A nanobody against the helical surface of a DUF2258 protein

The surface this nanobody covered, on a DUF2258 domain-containing protein from Nitrososphaerota, was made of two helical stretches and the loop between them. It mixed basic side chains with nonpolar patches and an exposed glutamate.

Target sequence: MPKLQTGTVIVGYYATKIRRALFAQNRELLKTGQLEASEVARAAGELNQKLYTALVEKLVLSKGDIVRVEIEYTVENSKIIWNFDSLKVGVYRRVDPDTVEAALKAIRQEKLQVEANG

Starting nanobody: QVQLQESGGGLVQPGGSLRLSCAASGSIFSIEAAGWYRQAPGKQREPVAISEDEDNQSYAEPVKGRFTISRDNAQNKVYLQMNSLKPEDTAVYYCWLLGFNSDEISWGQGTQVTVSS

Co-folded model of the target and the binder:
Amino acid sequence: MPKLQTGTVIVGYYATKIRRALFAQNRELLKTGQLEASEVARAAGELNQKLYTALVEKLVLSKGDIVRVEIEYTVENSKIIWNFDSLKVGVYRRVDPDTVEAALKAIRQEKLQVEANG
Amino acid sequence: QVQLQESGGGLVQPGGSLRLSCAASGSIFSIEAAGWYRQAPGKQREPVAISEDEDNQSYAEPVKGRFTISRDNAQNKVYLQMNSLKPEDTAVYYCWLLGFNSDEISWGQGTQVTVSS
């Protein structure tokens, strides 16, 4: 069963990554005419719209947040059929920059103490 | 709305060359995917060439090695260079493209290519 995987991608780019992956995975069917370019675009749009609802509307992710998407599908009668029961989404949010800076300041204080003791 | 305008079709002798051009107008920011289909009288529409992205292209077997798809992303244009043309290449050629953040393919009106002595 074919599986679409985006790998690590920012929320601002997941839809483009899915469209590109779906075209690339179906290259042989596209070049023989067994699958139309319009059907690949339609199927990618279907998945991307459902993901928009989950990622942007419900989870309220920002465009710089990170996602990973995996989903299985079949191609039957020249149509792409998603297996939404197989959909897996990993979501990774940015640590607040001020929190990161605070941790870095702690490292700088440790270095000064080591140099003074040495 | 994106509108596509094809040009470069015409009558050519066997063994000749033509270059088809497809220009996008309207609100398009960039091309994600693009391609060419053709349809001969009484036959089903068939793929010719596909540019899946800037770095990857695929060709139908009957045209592989003779046709080259290319794009100019800055001008939102797609081209089809057709060399060593055969009578079997006679068809109406349609360009299509999928723009950035679009769920719909835009289609051209078609340009006639006739290969005959």

Residues are numbered sequentially along each chain, not by an antibody scheme. All structures and binding effects here came from calculation, not experiment. Each mutant was built from the best design so far, the parent, and compared with it.

At the start, the target's R19, R20 and R27 formed salt bridges with the binder's E32, E54 and E52, respectively. The binder's A33, W96 and L98 gathered around the target's F23, while its framework lay across the loop.

The first mutant, W96->L in CDR3, was predicted to bind far more weakly. The tryptophan had rested against the target's F23 and A37, and with leucine the complex could not be modelled reliably. Leucine is hydrophobic too, but probably too small to span that patch.

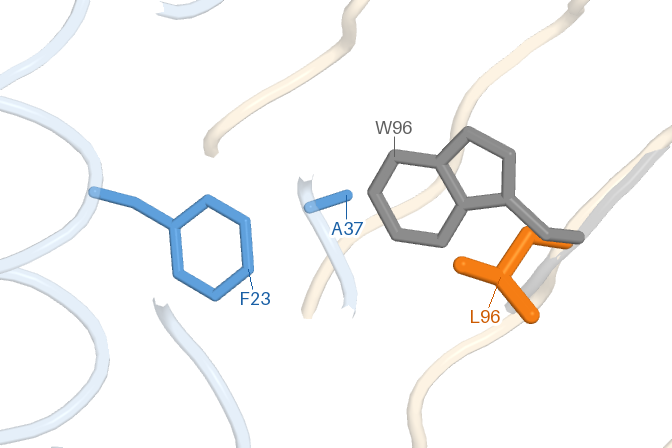
W96->L laid onto the parent's pose near target F23 and A37, with the old side chain gray, the new one orange and target residues blue. Dashes in these pictures mark polar contacts in a single prediction; the description keeps to bonds found in a majority of the models.

W96->Y also underperformed badly in silico. Tyrosine kept an aromatic ring available for the target's F23 and A37, yet no dependable pose emerged. Aromatic character alone was apparently not enough, and the breadth of the indole may have mattered.

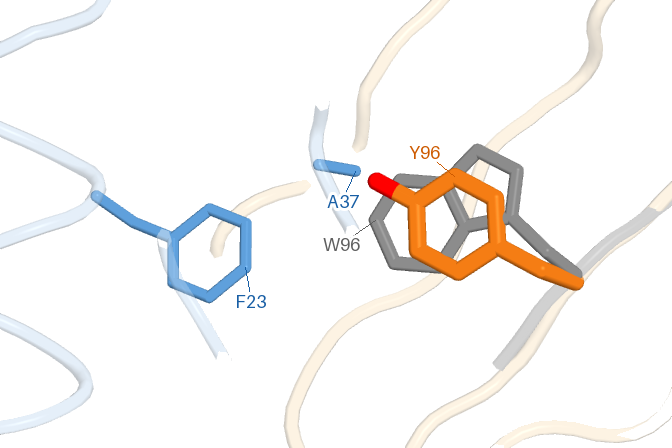
W96->Y laid onto the parent's pose, with target F23 and A37.

With W96->M and D103->V together, predicted binding was sharply reduced. The nanobody had no trustworthy placement once it lacked both the indole and the CDR3 aspartate that had lain against the target's G45. The earlier mutants suggested that losing tryptophan could suffice, leaving the valine's effect unknown.

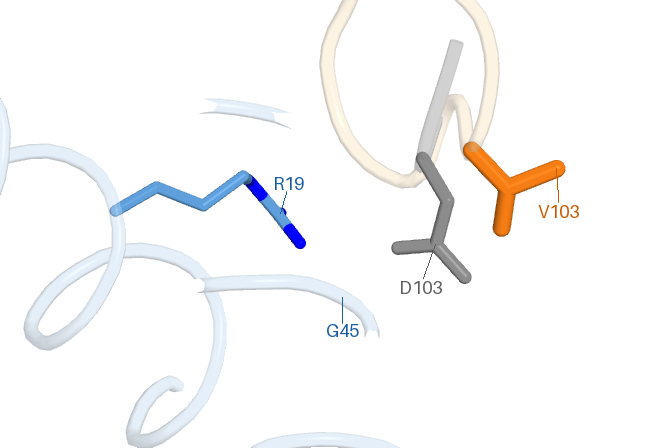
D103->V laid onto the parent's pose, with target R19 and G45.

In CDR2, S58->I was predicted to be very harmful. The serine had sat against the target's R27, and the mutant gave no reliable pose. A larger, wholly nonpolar side chain may have fitted poorly beside that charged residue.

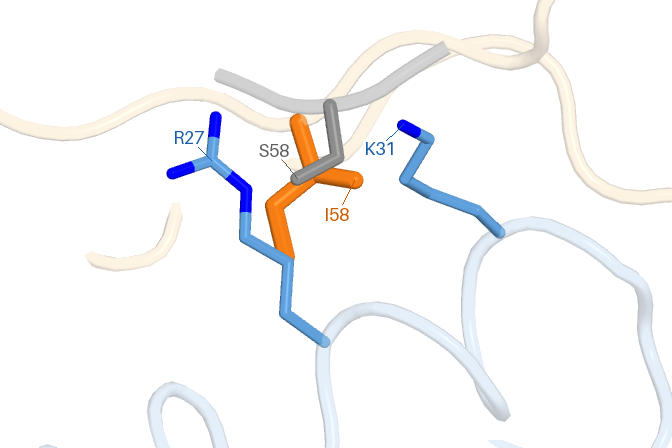
S58->I, with target R27 and K31.

Swapping I105->F in CDR3 left predicted binding essentially unchanged. The ring covered the same target residues as isoleucine, A37, S38 and A41, so this patch of small side chains seemed to accept either shape. Elsewhere the binder's S58 reached target K31, while its E32 lost target T16 and its E54 lost the salt bridge to target R20. The parent stayed.

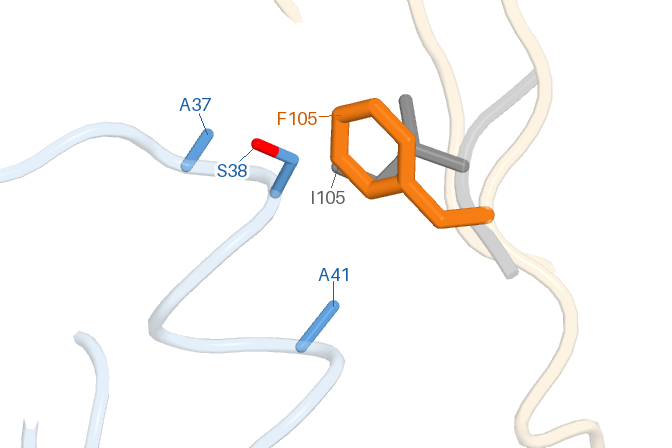
I105->F, with target A37, S38 and A41.

The pair W96->V and N101->Q was predicted to diminish binding severely. The binder's N101 had only grazed the target's R19, whereas W96 had lain against its F23 and A37. No convincing pose remained. Losing the large ring was the likelier cause, although the swaps were not separated.

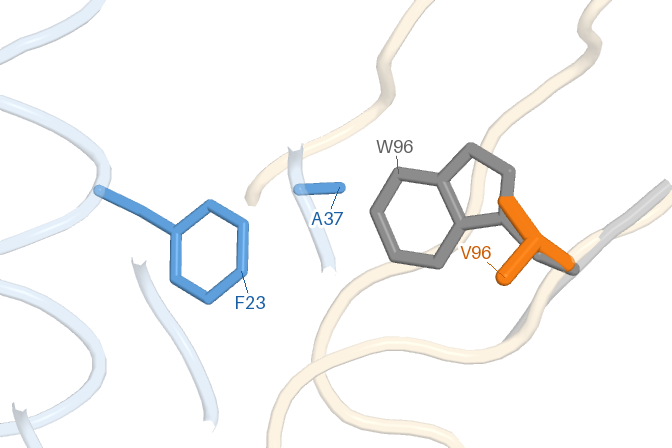
W96->V laid onto the parent's pose, with target F23 and A37.

Combining A33->G in CDR1 with Y59->M in CDR2 gave a mutant predicted to bind much more weakly. The alanine had touched the target's F23 and the tyrosine had brushed its K31, but the new complex could not be placed with confidence. Glycine removes a methyl group and loosens the backbone, either of which might have hurt, though methionine could have contributed.

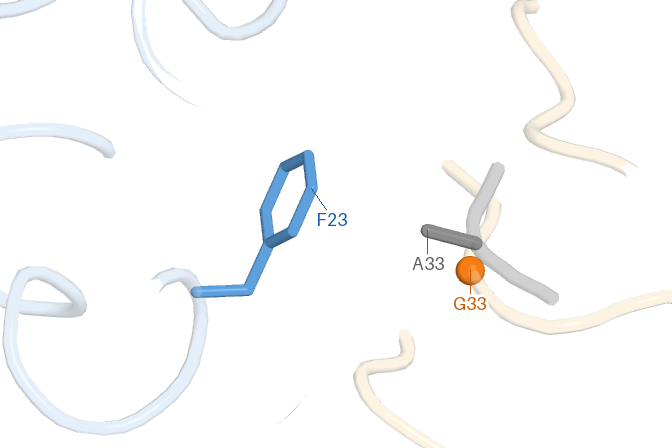
A33->G, with target F23.

The mutant carrying S58->T and F100->H outperformed the parent in silico. Threonine kept the contact with the target's R27 and added its K31, plausibly because it offered an extra methyl while retaining the hydroxyl that isoleucine had lacked. In CDR3, the phenylalanine had skimmed target T16, and histidine lightly touched both T16 and R19. The binder's E61 also gained a salt bridge to target K31, while its P47 left target T32. Neither swap could be credited alone, and both were carried forward.

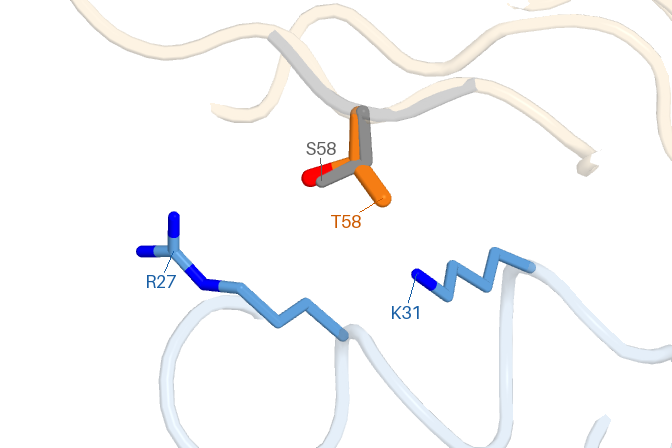
S58->T, with target R27 and K31.

On this new parent, Y59->E was predicted to be harmless but brought no gain. Like tyrosine, the glutamate only brushed the target's K31, forming no salt bridge despite the opposite charge. The binder's E52 shifted from target F23 toward R27. The swap was not kept.

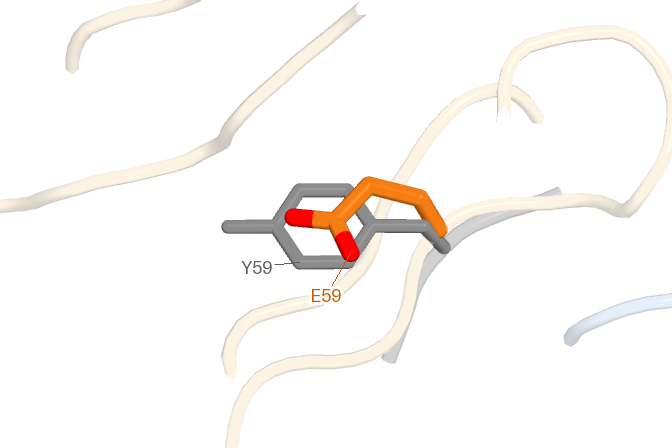
Y59->E, with no target residue near enough to draw.

Predicted binding fell steeply with E52->H in CDR2. The glutamate had lain against the target's F23 in this parent and paired with its R27 in the starting design, whereas histidine yielded no credible pose. Losing the negative charge near that arginine was a reasonable explanation, as was the awkward shape of a ring.

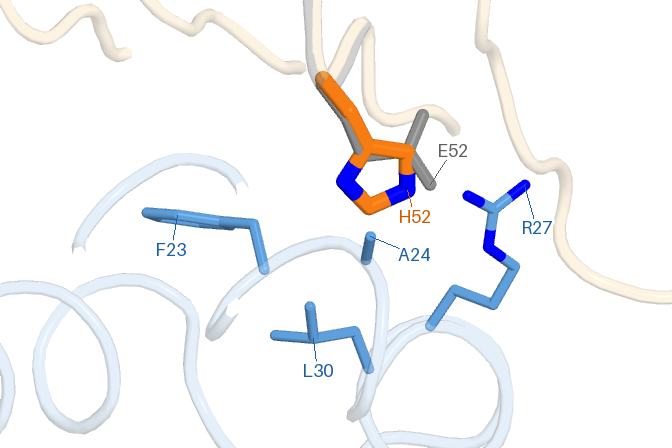
E52->H laid onto the parent's pose, with target F23, A24, R27 and L30.

E32->L in CDR1, together with the reversion H100->F, was predicted to be strongly harmful. The glutamate had hydrogen-bonded to the target's T16 and formed a salt bridge with its R19, neither of which leucine's side chain can do. The pose became unreliable. Since the starting design had accommodated F100, suspicion fell mainly on the leucine, without proof.

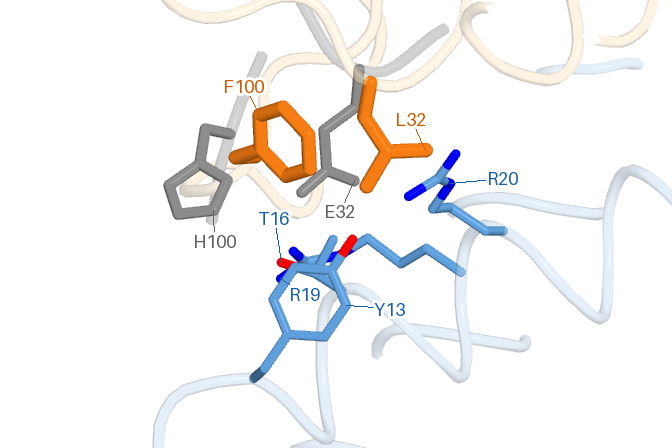
E32->L and H100->F, with target Y13, T16, R19 and R20.

The CDR2 swap N56->D was predicted to weaken binding greatly. Asparagine and aspartate both made only glancing contact with the target's R27, so the contacts did not explain the result. An acid near an arginine was evidently no guarantee of benefit.

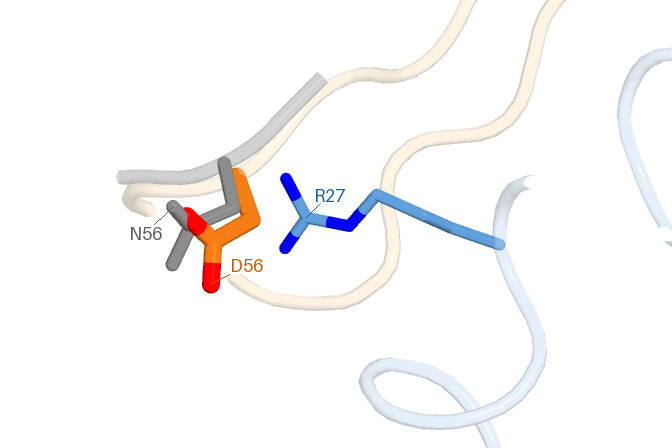
N56->D, with target R27.

At the same position, N56->T was predicted to boost binding. Threonine also only grazed the target's R27. Elsewhere the binder's E32 left target T16 and settled against R19, its P47 regained target T32, and its A33 lost target F23. These shifts gave no clear cause, though the loop may have preferred a neutral, branched residue to another acid. This mutant became the parent.

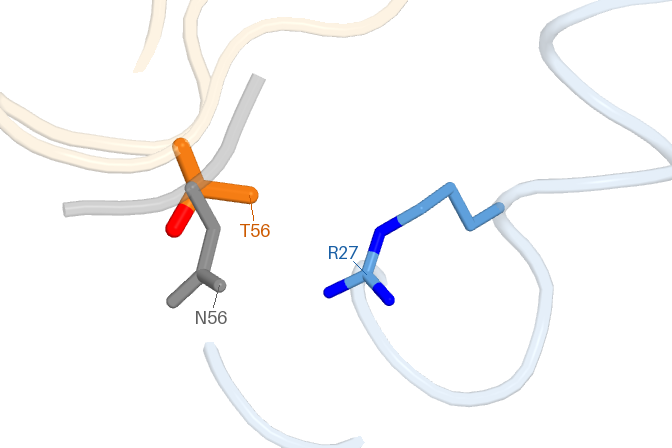
N56->T, with target R27.

Repeated on that background, E32->L with H100->F again underperformed by a wide margin in silico. Here the glutamate had held the target's R19 through packing and a salt bridge, and the histidine had rested on its T16. Without them the placement was once more uncertain, consistent with a need for polar partners there.

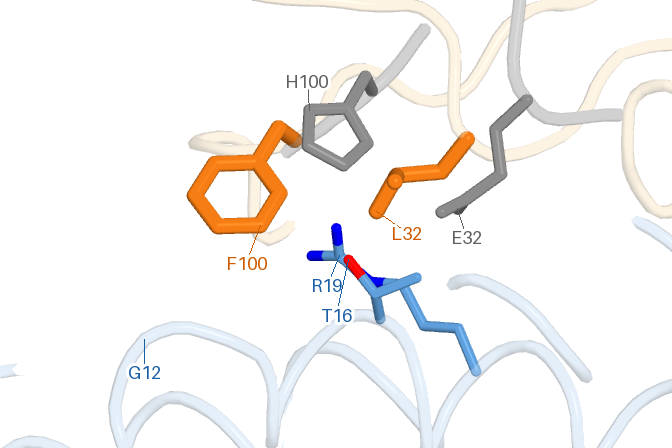
E32->L and H100->F, with target G12, T16 and R19.

G99->T in CDR3 made no appreciable difference to predicted binding. Neither residue touched the target consistently. The binder's E32 and H100 gained hydrogen bonds to target T16, and its L98 reached target R19, but these additions brought no net advantage and the glycine was retained.

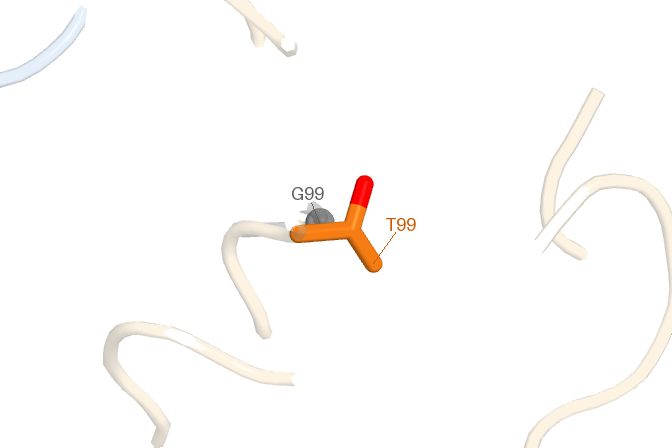
G99->T, with no target residue near enough to draw.

The double swap E32->Y and S102->D was predicted to bind far more weakly. Tyrosine lay along the target's R19 and R20 and hydrogen-bonded to the R20 backbone, but gave up the salt bridge to R19. The binder's D103 picked up that arginine, while its L98 lost target A41. At binder position 102, aspartate merely brushed target R19, as serine had. Either swap could have been responsible.

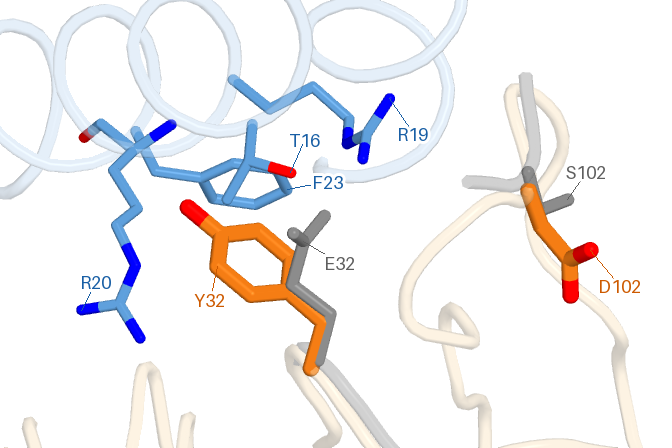
E32->Y and S102->D, with target T16, R19, R20 and F23.

On its own, S102->Y in CDR3 was predicted to diminish binding drastically. Both side chains were at the fringe of the target's R19, and the binder's A33 even recovered target F23. The contacts offered no explanation; perhaps the serine supported the shape of the loop.

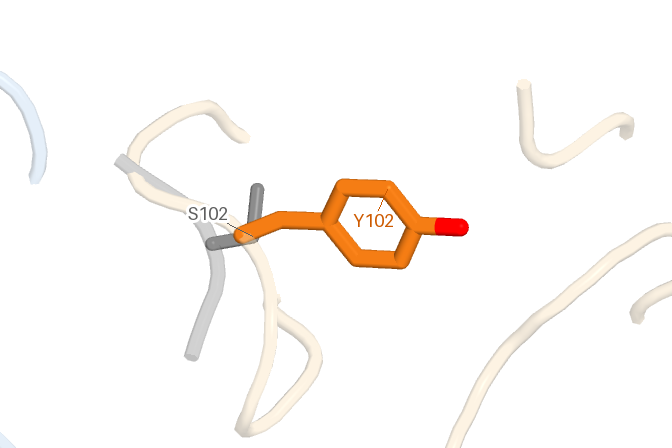
S102->Y, with no target residue near enough to draw.

With H100->Q, predicted binding was about the same. Histidine had rested against the target's T16, while glutamine only skimmed its R19, suggesting that the histidine's contact was dispensable. The parent was retained.

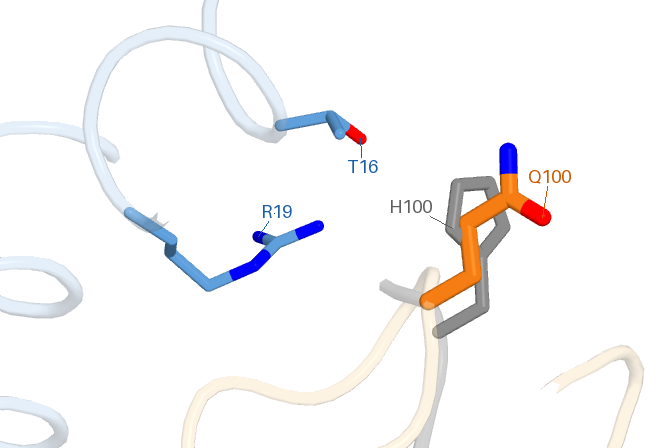
H100->Q, with target T16 and R19.

Predicted binding was improved by A33->I. In the parent the alanine had no persistent target contact, whereas isoleucine reached the target's F23, probably supplying nonpolar surface that a methyl could not. The binder's L98 gave up that ring. Meanwhile its E32 traded packing against target R19 for a hydrogen bond to T16, and its framework Y37 and P47 gained contacts with target A37 and L30, respectively. The swap was kept.

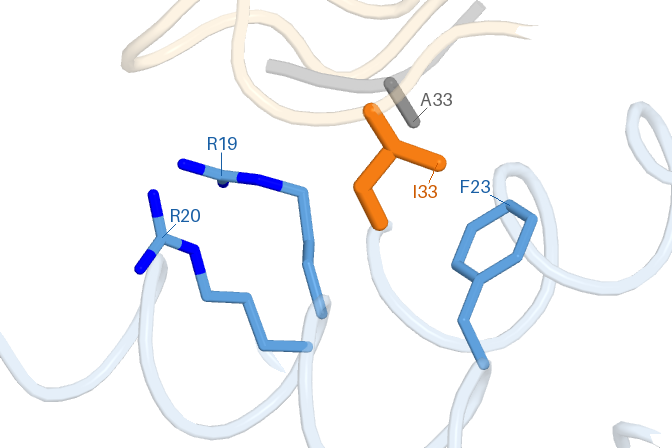
A33->I, with target R19, R20 and F23.

That mutant was the best overall, carrying A33->I, N56->T, S58->T and F100->H. It was predicted to bind far more tightly than the starting nanobody, with a confidently modelled interface.

Final nanobody: QVQLQESGGGLVQPGGSLRLSCAASGSIFSIEIAGWYRQAPGKQREPVAISEDEDTQTYAEPVKGRFTISRDNAQNKVYLQMNSLKPEDTAVYYCWLLGHNSDEISWGQGTQVTVSS

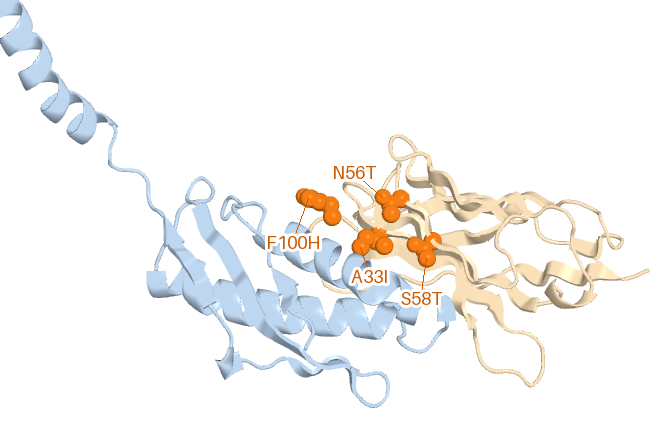
The final complex, with the target pale blue, the binder pale orange and side chains that differ from the start as orange spheres.

The predictions favored a nonpolar center with charged partners around it. The target's F23 was best served by the binder's W96 and a larger aliphatic residue, isoleucine, at position 33. The binder's L98 and I105 covered target A41, with phenylalanine tolerated at 105. Around this core, the models favored keeping the binder's E32 facing target T16 and R19, and its E52 facing target R27. The binder's D103 also paired with target R19 in the final model.

Beside the target's R27 and K31, small neutral polar side chains were preferred, with threonine at binder positions 56 and 58, although the latter was never tested alone. The binder's Y37, R45, P47 and I50 held the stretch from target L30 to A37, including a salt bridge to target E36, but were never varied.

The predictions argued against shrinking the binder's W96, removing its acids at 32 or 52, or placing aspartate at 56, isoleucine at 58 or tyrosine at 102. Even positions that scarcely met the target could change predicted binding greatly, so a sparse contact did not make a residue safe to swap.